The target is coactosin-like protein isoform X1 from Bolinopsis microptera, possibly just one domain of it, and the binder is an antibody Fv.

Target sequence: MPKGVIVDEEAVMAGYADVRDDESETKFLMLTYQDENTKIGVSKSGADYSEVLTDLGGEEGESLRAYVYLRVVTGDEMSKRHKFVLLTWCGPSVPALKKAKMSLEKTLVKNLMRSFAVEIQASELEEMALDNIMDLVRKSGGANYGPGK

Starting antibody: VH: DVQLQESGPSLVKPSQTLSLTCSVTGDSNTNTRWSWIRKFPGNRLEYMGYVLGNGNTGYNPSLKSRISITRDTSKNQYYLDLNSVTTEDTATYYCANRQLAYWGQGTLVTVSA VL: DIVLTQSPATLSVTPGNSVSLSCRASQSVSNLLHWYQQKSHESPRLLIKAASTLVSGIPSRFSGSGSGTDFTLSINSVETEDFGMYFCQQYLSKTRTFGGGTKLEIK

This is the structural model for those sequences.
């Protein structure tokens, strides 16, 4: 009798490594609950973040729970920096019990995908828009780094 | 196939509450977003707001103090209440689902003394 | 509020010719933009979803392109049944907004 969810660790770690690889064109990894909510697994990955927005904006997205690991570029043309963001999507139609379970279960995902600059929790598409993500990444990177860091 | 039908009064006096019903047939999916939209004379469309299957709502800020959207899932009906109407609220009112394509045929509501 | 500006307001065309309709957003909406057709005495009909995806049952002469702030609906070889109003609609924000429309009419 499963009380918790199992993460497909091999697939998730492979996708995570791919997004982190500077030589890869892959920019995002999207995880969803699968197998009647008993598994967290890879739904898709790719170079075009708009695919995520299309899925979340579609018929199923309002009841969907997802984790998205995203590579973004900050700075200007002379000082570009690659940053990673963990996005947690809990659709606005998701029942309260499932929302509470996701709040607990996200640590399983974060234990595998440990390296990110910002974590964003969202239930509306505006919060998942790239402009909003970039604003939050810039704010988090505005803190002073220690000397020689 | 989903079919939506708006019903309610065609004439409402200023300062009264406009109340409309959207009746839905052919779809039992209660987890979708049900929306109200209106078209003014002159062909301008305005999104008014929505209710979700779980009862959560979102409203156009320009209407937020006057609008209420509710549901009765046992009847598969969705309701629009717009308080304190003026002649500027004269429009054709539509209900629609967010599953991409289904709109009611619309009902013209005139606000006139 | 995300404002969608459609141009031209009216477009006169001879059947058989091709046209493009413009929708510009006041801020980026990514690809979260729909195109609708509304003929006289009818409800709006979804043509293009997510900027570029043709809806099943819509003729292939319709296509959509663009992302961010600039979007185009193209009709290749306009037919007499295509005349009517065309609206763009963004769904990035909770409260959707519509463009002012383009009337496509016979020349």
């Amino acid at each position: 009798m499963p009380k918790g969810v199992i993460v497909d660790e091999e697939a998730v770690m492979a996708g995570y490594a791919d997004v982190r690889d500077d030589e890869s064109e892959t920019k995002f990894l999207m995880l969803t609950y699968q197998d009647e909510n008993t598994k967290i697994g890879v739904s898709k990955s790719g170079a075009d973040y708009s695919e995520v927005l299309t899925d979340l904006g579609g018929e199923e997205g309002e009841s969907l729970r997802a984790y998205v690991y995203l590579r973004v570029v900050t700075g200007d043309e002379m000082s570009k920096r690659h940053k990673f963001v963990l996005l947690t999507w809990c659709g606005p139609s998701v029942p309260a019990l499932k929302k509470a379970k996701m709040s607990l279960e996200k640590t399983l995902v974060k234990n595998l995908m440990r390296s990110f600059a910002v974590e964003i929790q969202a239930s509306e598409l505006e919060e998942m828009a790239l402009d909003n993500i970039m604003d939050l990444v810039r704010k988090s990177g505005g803190a002073n780094y220690g000397p020689g860091k | 196939d989903v079919q939506l039908q708006e019903s309610g009064p065609s004439l409402v006096k200023p300062s009264q509450t406009l109340s409309l019903t959207c009746s839905v047939t052919g779809d039992s999916n209660t987890n979708t977003r049900w929306s109200w939209i209106r078209k003014f004379p002159g062909n301008r469309l305005e999104y008014m707001g929505y209710v979700l299957g779980n009862g959560n709502t979102g409203y156009n800020p320009s209407l937020k103090s006057r609008i209420s959207i509710t549901r009765d899932t046992s009847k598969n009906q969705y309701y629009l209440d717009l308080n304190s109407v003026t002649t500027e609220d004269t429009a054709t009112y539509y209900c629609a689902n967010r599953q991409l394509a289904y709109w009611g045929q619309g009902t013209l509501v005139t606000v006139s003394a | 509020d995300i404002v969608l500006t459609q141009s031209p307001a009216t477009l006169s065309v001879t059947p058989g010719n091709s046209v493009s309709l413009s929708c510009r957003a006041s801020q980026s909406v990514s690809n979260l933009l729909h195109w609708y057709q509304q003929k006289s005495h009818e409800s709006p009909r979804l043509l293009i979803k997510a900027a570029s995806t043709l809806v099943s049952g819509i003729p292939s002469r319709f296509s959509g392109s663009g992302s961010g702030t600039d979007f185009t609906l193209s009709i290749n070889s306009v037919e007499t049944e295509d005349f009517g109003m065309y609206f763009c609609q963004q769904y990035l924000s909770k409260t959707r907004t519509f463009g002012g429309g383009t009337k496509l009419e016979i020349k």

The site spans helical stretches around Leu53 and Leu125, an acidic loop running from Gly58 to Ser63, and a loop carrying Pro92 and Ser93. Antibody residues take the prefix H: or L: and are numbered sequentially along each chain, while unprefixed residues belong to the target. All structures and outcomes here are computed, and none has been confirmed by experiment. Each variant is built on and compared with the current lead, initially the starting antibody.

Here is the prediction for L:K94Q: binding is sharply down. L:Lys94, in CDR-L3, packs against Glu124, and with glutamine there the complex has no reliable pose. Losing a positive charge beside an acid may matter in this background.

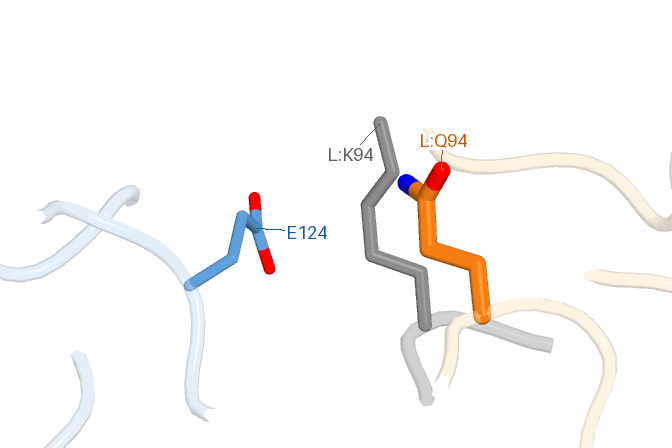
L:K94Q beside Glu124, with the variant laid onto the earlier pose; close-ups show old side chains in gray, new ones in orange and target residues in blue. The close-ups each come from a single predicted structure, whose polar contacts are dashed; the text goes by what most predictions agree on, which may be fewer bonds.

Following L:K94E, the antibody is expected to bind much less tightly. The lysine's packing gives way to a negative charge close to Glu124. Repulsion is a plausible cost, at least with the rest of this antibody unchanged.

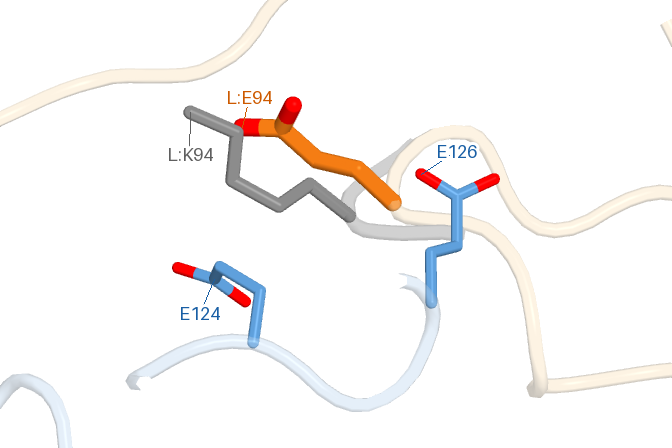
L:K94E with Glu124 and Glu126.

Predicted affinity for H:T32V + H:Y50I + H:L52F is lower. H:Phe52 extends the leucine's packing on Pro92 to Glu62 and Ser93, and H:Arg98 gains a salt bridge to Glu62. However, the other two positions lose their faint contacts with Glu62 and Glu124, and L:Leu32 comes off Leu125. Extra contacts in one place need not improve the whole interface.

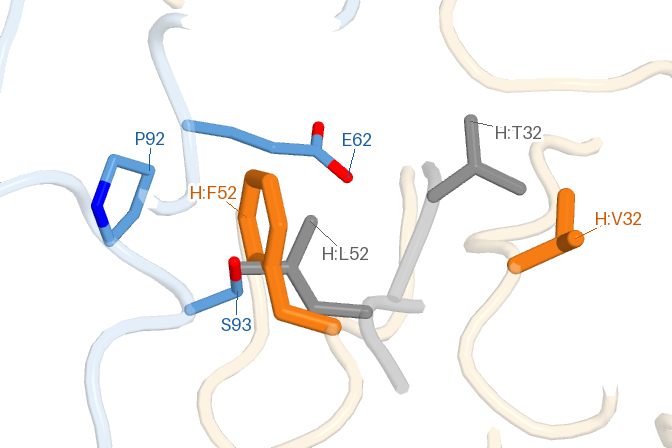
H:L52F and H:T32V with Glu62, Pro92 and Ser93.

Should L:S28H + L:L32Y be made, predicted recognition deteriorates badly. L:Ser28 only grazes Asp131, but L:Leu32 packs on both Leu53 and Leu125, and the variant has no dependable pose. Tyrosine may be too bulky for that hydrophobic spot, though the histidine could also be responsible.

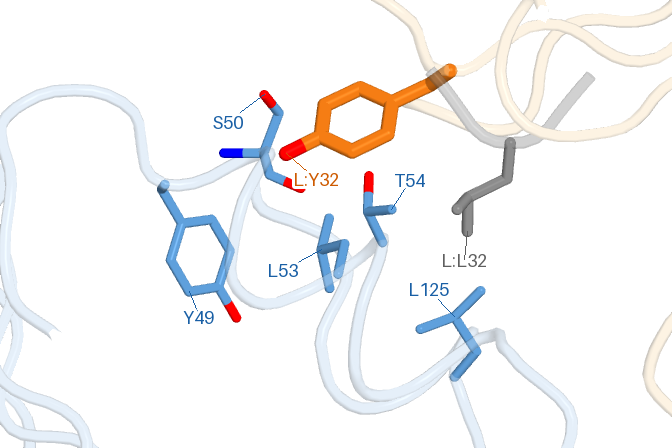
L:L32Y with Tyr49, Ser50, Leu53, Thr54 and Leu125.

With L:K94G, modelled binding is reduced. Glycine has no side chain to reach Glu124, and a new hydrogen bond from H:Gln99 to the Gly57 backbone apparently does not compensate. The drop is milder than with glutamine or glutamate, so loss of the lysine cannot be the whole explanation.

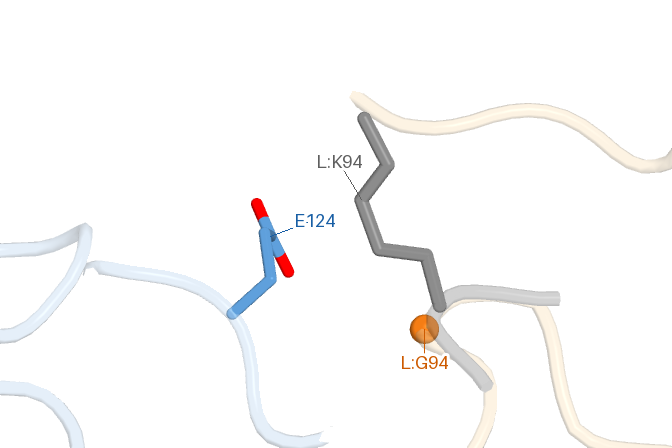
L:K94G with Glu124.

Taken together, L:Y91R + L:L92F appear to disfavor binding in the prediction. L:Tyr91 packs on Gly57 and Leu125, whereas arginine finds no steady partner. L:Phe92 packs on Leu53, Leu125 and Ala129 but lacks the leucine's backbone hydrogen bond to Glu126. CDR-L1 contacts shift too, and H:Arg33 stops packing on Glu62. Either substitution could be the problem.

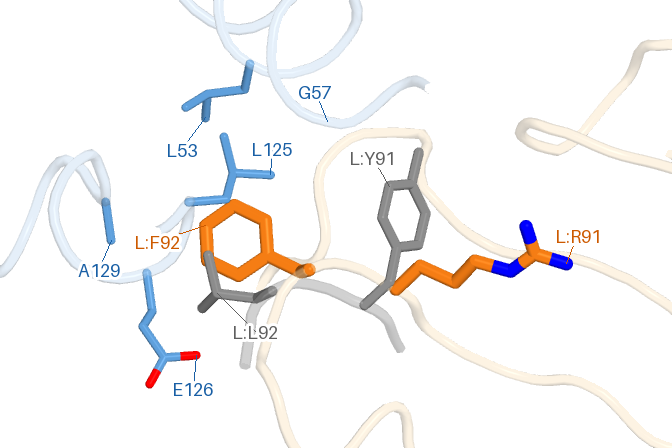
L:L92F and L:Y91R with Leu53, Gly57, Leu125, Glu126 and Ala129.

The call for L:S30E is that predicted binding is up, and this variant becomes the current lead. Serine hardly reaches Leu53, while glutamate packs against it and hydrogen-bonds to the Leu130 backbone. H:Leu52 also picks up Ser93. The longer side chain probably helps by offering both methylenes for packing and a carboxylate for a backbone NH.

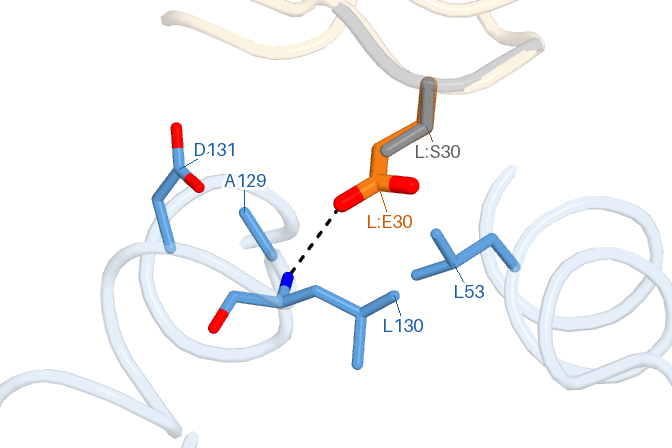
L:S30E with Leu53, Ala129, Leu130 and Asp131.

Following L:T95P, the antibody is expected to bind less tightly. Neither residue makes steady contact with the target, so the effect is presumably indirect, through proline restricting the CDR-L3 backbone. Neighboring L:Lys94 stops packing on Glu124 and H:Asn54 leaves Ser93, although H:Arg98 gains contacts with Gly57, Gly58 and Glu62.

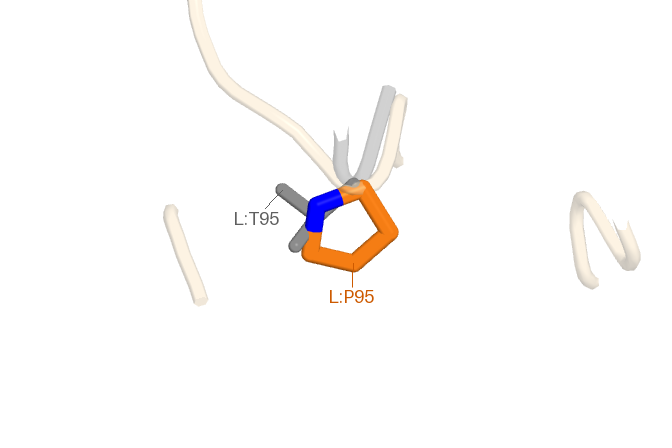
L:T95P, with no target residue close enough to draw.

For L:N31Y, predicted affinity falls. The asparagine's hydrogen bond to Thr54 is exchanged for tyrosine packing on Ser50. H:Gln99 gains a bond to the Gly57 backbone, but L:Leu32 loses Leu125 and H:Leu52 loses Ser93. A small, neutral amide seems to suit this helix face better than a large ring.

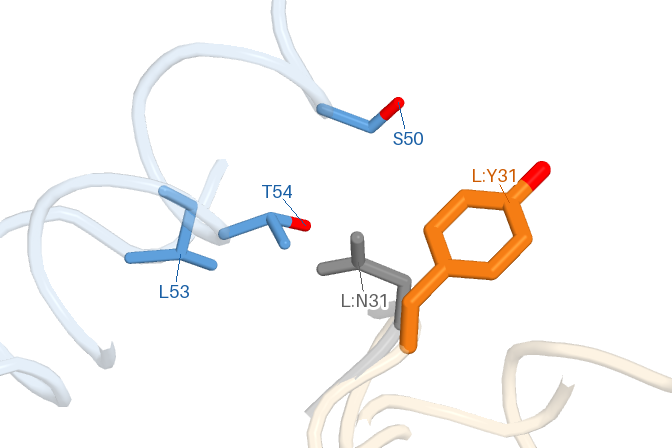
L:N31Y with Ser50, Leu53 and Thr54.

If H:N29I + H:Q99G + L:E30S are made, recognition is predicted to deteriorate. Going back to serine gives up the Leu53 packing and the Leu130 hydrogen bond. Glycine removes the contacts of H:Gln99 with Gly58 and Glu59, while H:Asn29 has only a marginal touch on Glu59 to lose. The reversion likely contributes, since the opposite substitution helps in isolation.

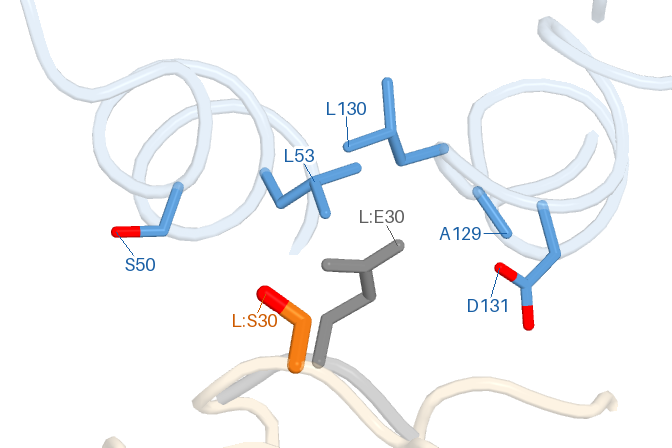
L:E30S with Ser50, Leu53, Ala129, Leu130 and Asp131.

With L:S28H + L:E30F + L:Y91N, computed binding is greatly reduced. No convincing pose emerges. Phenylalanine cannot make the glutamate's hydrogen bond to Leu130, and asparagine lacks the ring that lies on Gly57. L:S28H has now featured in two variants without a reliable pose, but never alone, so its role is unresolved.

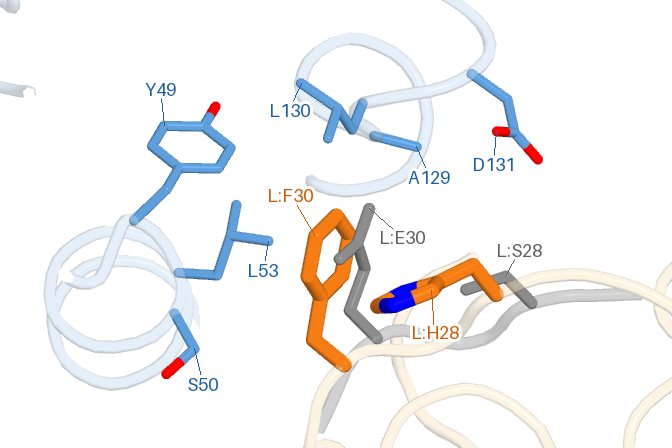
L:E30F and L:S28H with Tyr49, Ser50, Leu53, Ala129, Leu130 and Asp131.

As a group, H:N29I + H:W34N + L:T95P appear to favor binding in the prediction, and all three are carried forward. None of the new residues holds a steady target contact. Instead, H:Arg33 gains a backbone hydrogen bond to Glu62 and a salt bridge to Glu124, and H:Arg98 bonds to the Glu59 backbone. Meanwhile CDR-H2 loosens its hold on Pro92 and Ser93.

The substitutions may reshape the loops so that the arginines meet the acids better. L:T95P is unfavorable alone, so context matters, and no single substitution can be credited.

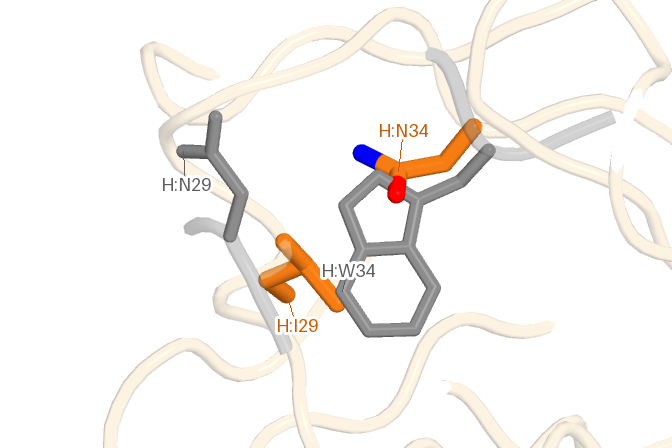
H:N29I and H:W34N, with the old binder laid onto the new pose and no target residue close enough to draw.

For H:L52Y + L:N31D + L:S93D, the call is that predicted binding is far down. The antibody docks differently, with H:Tyr52 on Gly57 and Leu125 rather than Pro92. L:Asp31 loses the asparagine's hydrogen bonds to Ser50 and Thr54 and only brushes Ala96, and L:Asp93 loses the serine's bond to Glu126. Replacing hydrogen-bond donors with acids may be costly here, but the changed pose obscures the cause.

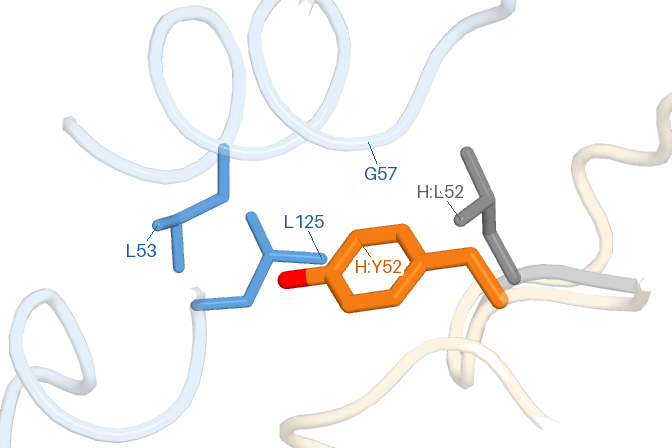
H:L52Y with Leu53, Gly57 and Leu125, the old binder laid onto the new pose.

Following H:N31K + L:K94E, the antibody is expected to bind more tightly, and this becomes the current lead. The contacts do not explain it. H:Lys31 only skims Glu62, Ser63 and Ser93, as the asparagine does. L:Glu94 trades a salt bridge with Glu124 for a like-charge approach, and H:Gln99 stops packing on Glu62.

Perhaps the new lysine helps at long range, or H:Arg33 pairing with Glu124 makes L:Lys94 dispensable. Given its earlier result, L:K94E cannot be called beneficial in itself.

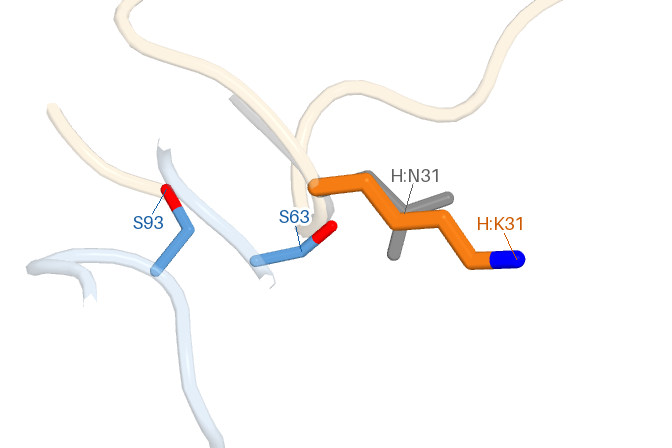
H:N31K with Ser63 and Ser93.

Predicted affinity for L:L92I is about the same, so the current lead keeps its leucine. Isoleucine retains the packing and backbone hydrogen bond with Glu126 but loses Leu125 and Ala129. L:Ser93 switches from hydrogen bonding to packing on Glu126, and L:Asn31 stops packing on Ser50. The backbone bond may matter more than the exact aliphatic shape.

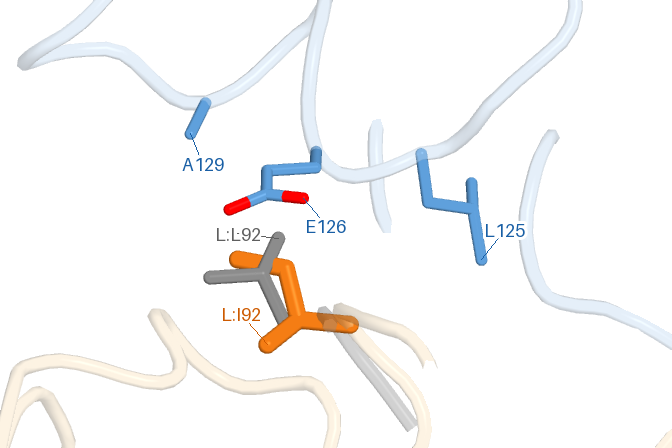
L:L92I with Leu125, Glu126 and Ala129.

The best design overall carries H:N29I + H:N31K + H:W34N + L:S30E + L:K94E + L:T95P. It is predicted to bind far better than the starting antibody, with a confidently modelled interface.

Final antibody: VH: DVQLQESGPSLVKPSQTLSLTCSVTGDSITKTRNSWIRKFPGNRLEYMGYVLGNGNTGYNPSLKSRISITRDTSKNQYYLDLNSVTTEDTATYYCANRQLAYWGQGTLVTVSA VL: DIVLTQSPATLSVTPGNSVSLSCRASQSVENLLHWYQQKSHESPRLLIKAASTLVSGIPSRFSGSGSGTDFTLSINSVETEDFGMYFCQQYLSEPRTFGGGTKLEIK

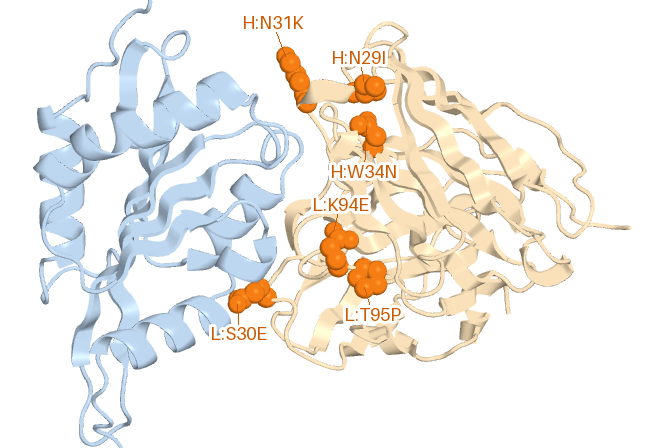
The final complex, with the target in pale blue, the antibody in pale orange and side chains that differ from the start as orange spheres.

On the helical side of this target, the predictions favor hydrophobic packing edged with hydrogen bonds. L:Leu32, L:Tyr91 and leucine or isoleucine at L:92 cover the patch around Leu53, Gly57 and Leu125. Around them, L:Glu30 reaches the Leu130 backbone, L:Asn31 bonds to Ser50 and Thr54, and L:Ser93 and the L:92 backbone hold Glu126.

On the acidic side, they favor positive charges and hydrogen-bond donors. H:Arg33 pairs with Glu62 and Glu124, and H:Arg98 with Glu60, while H:Thr32 and H:Gln99 bond to Glu62 and H:Tyr102 to Glu59. H:Leu52 adds packing on Pro92.

The predictions argue against aromatics in CDR-L1 or at H:52, against replacing L:Tyr91, and against acids at L:31 and L:93, although of these only L:N31Y is tested alone. Treat L:94 and L:95 as dependent on context, since substitutions that are unfavorable singly end up in the best predicted combination.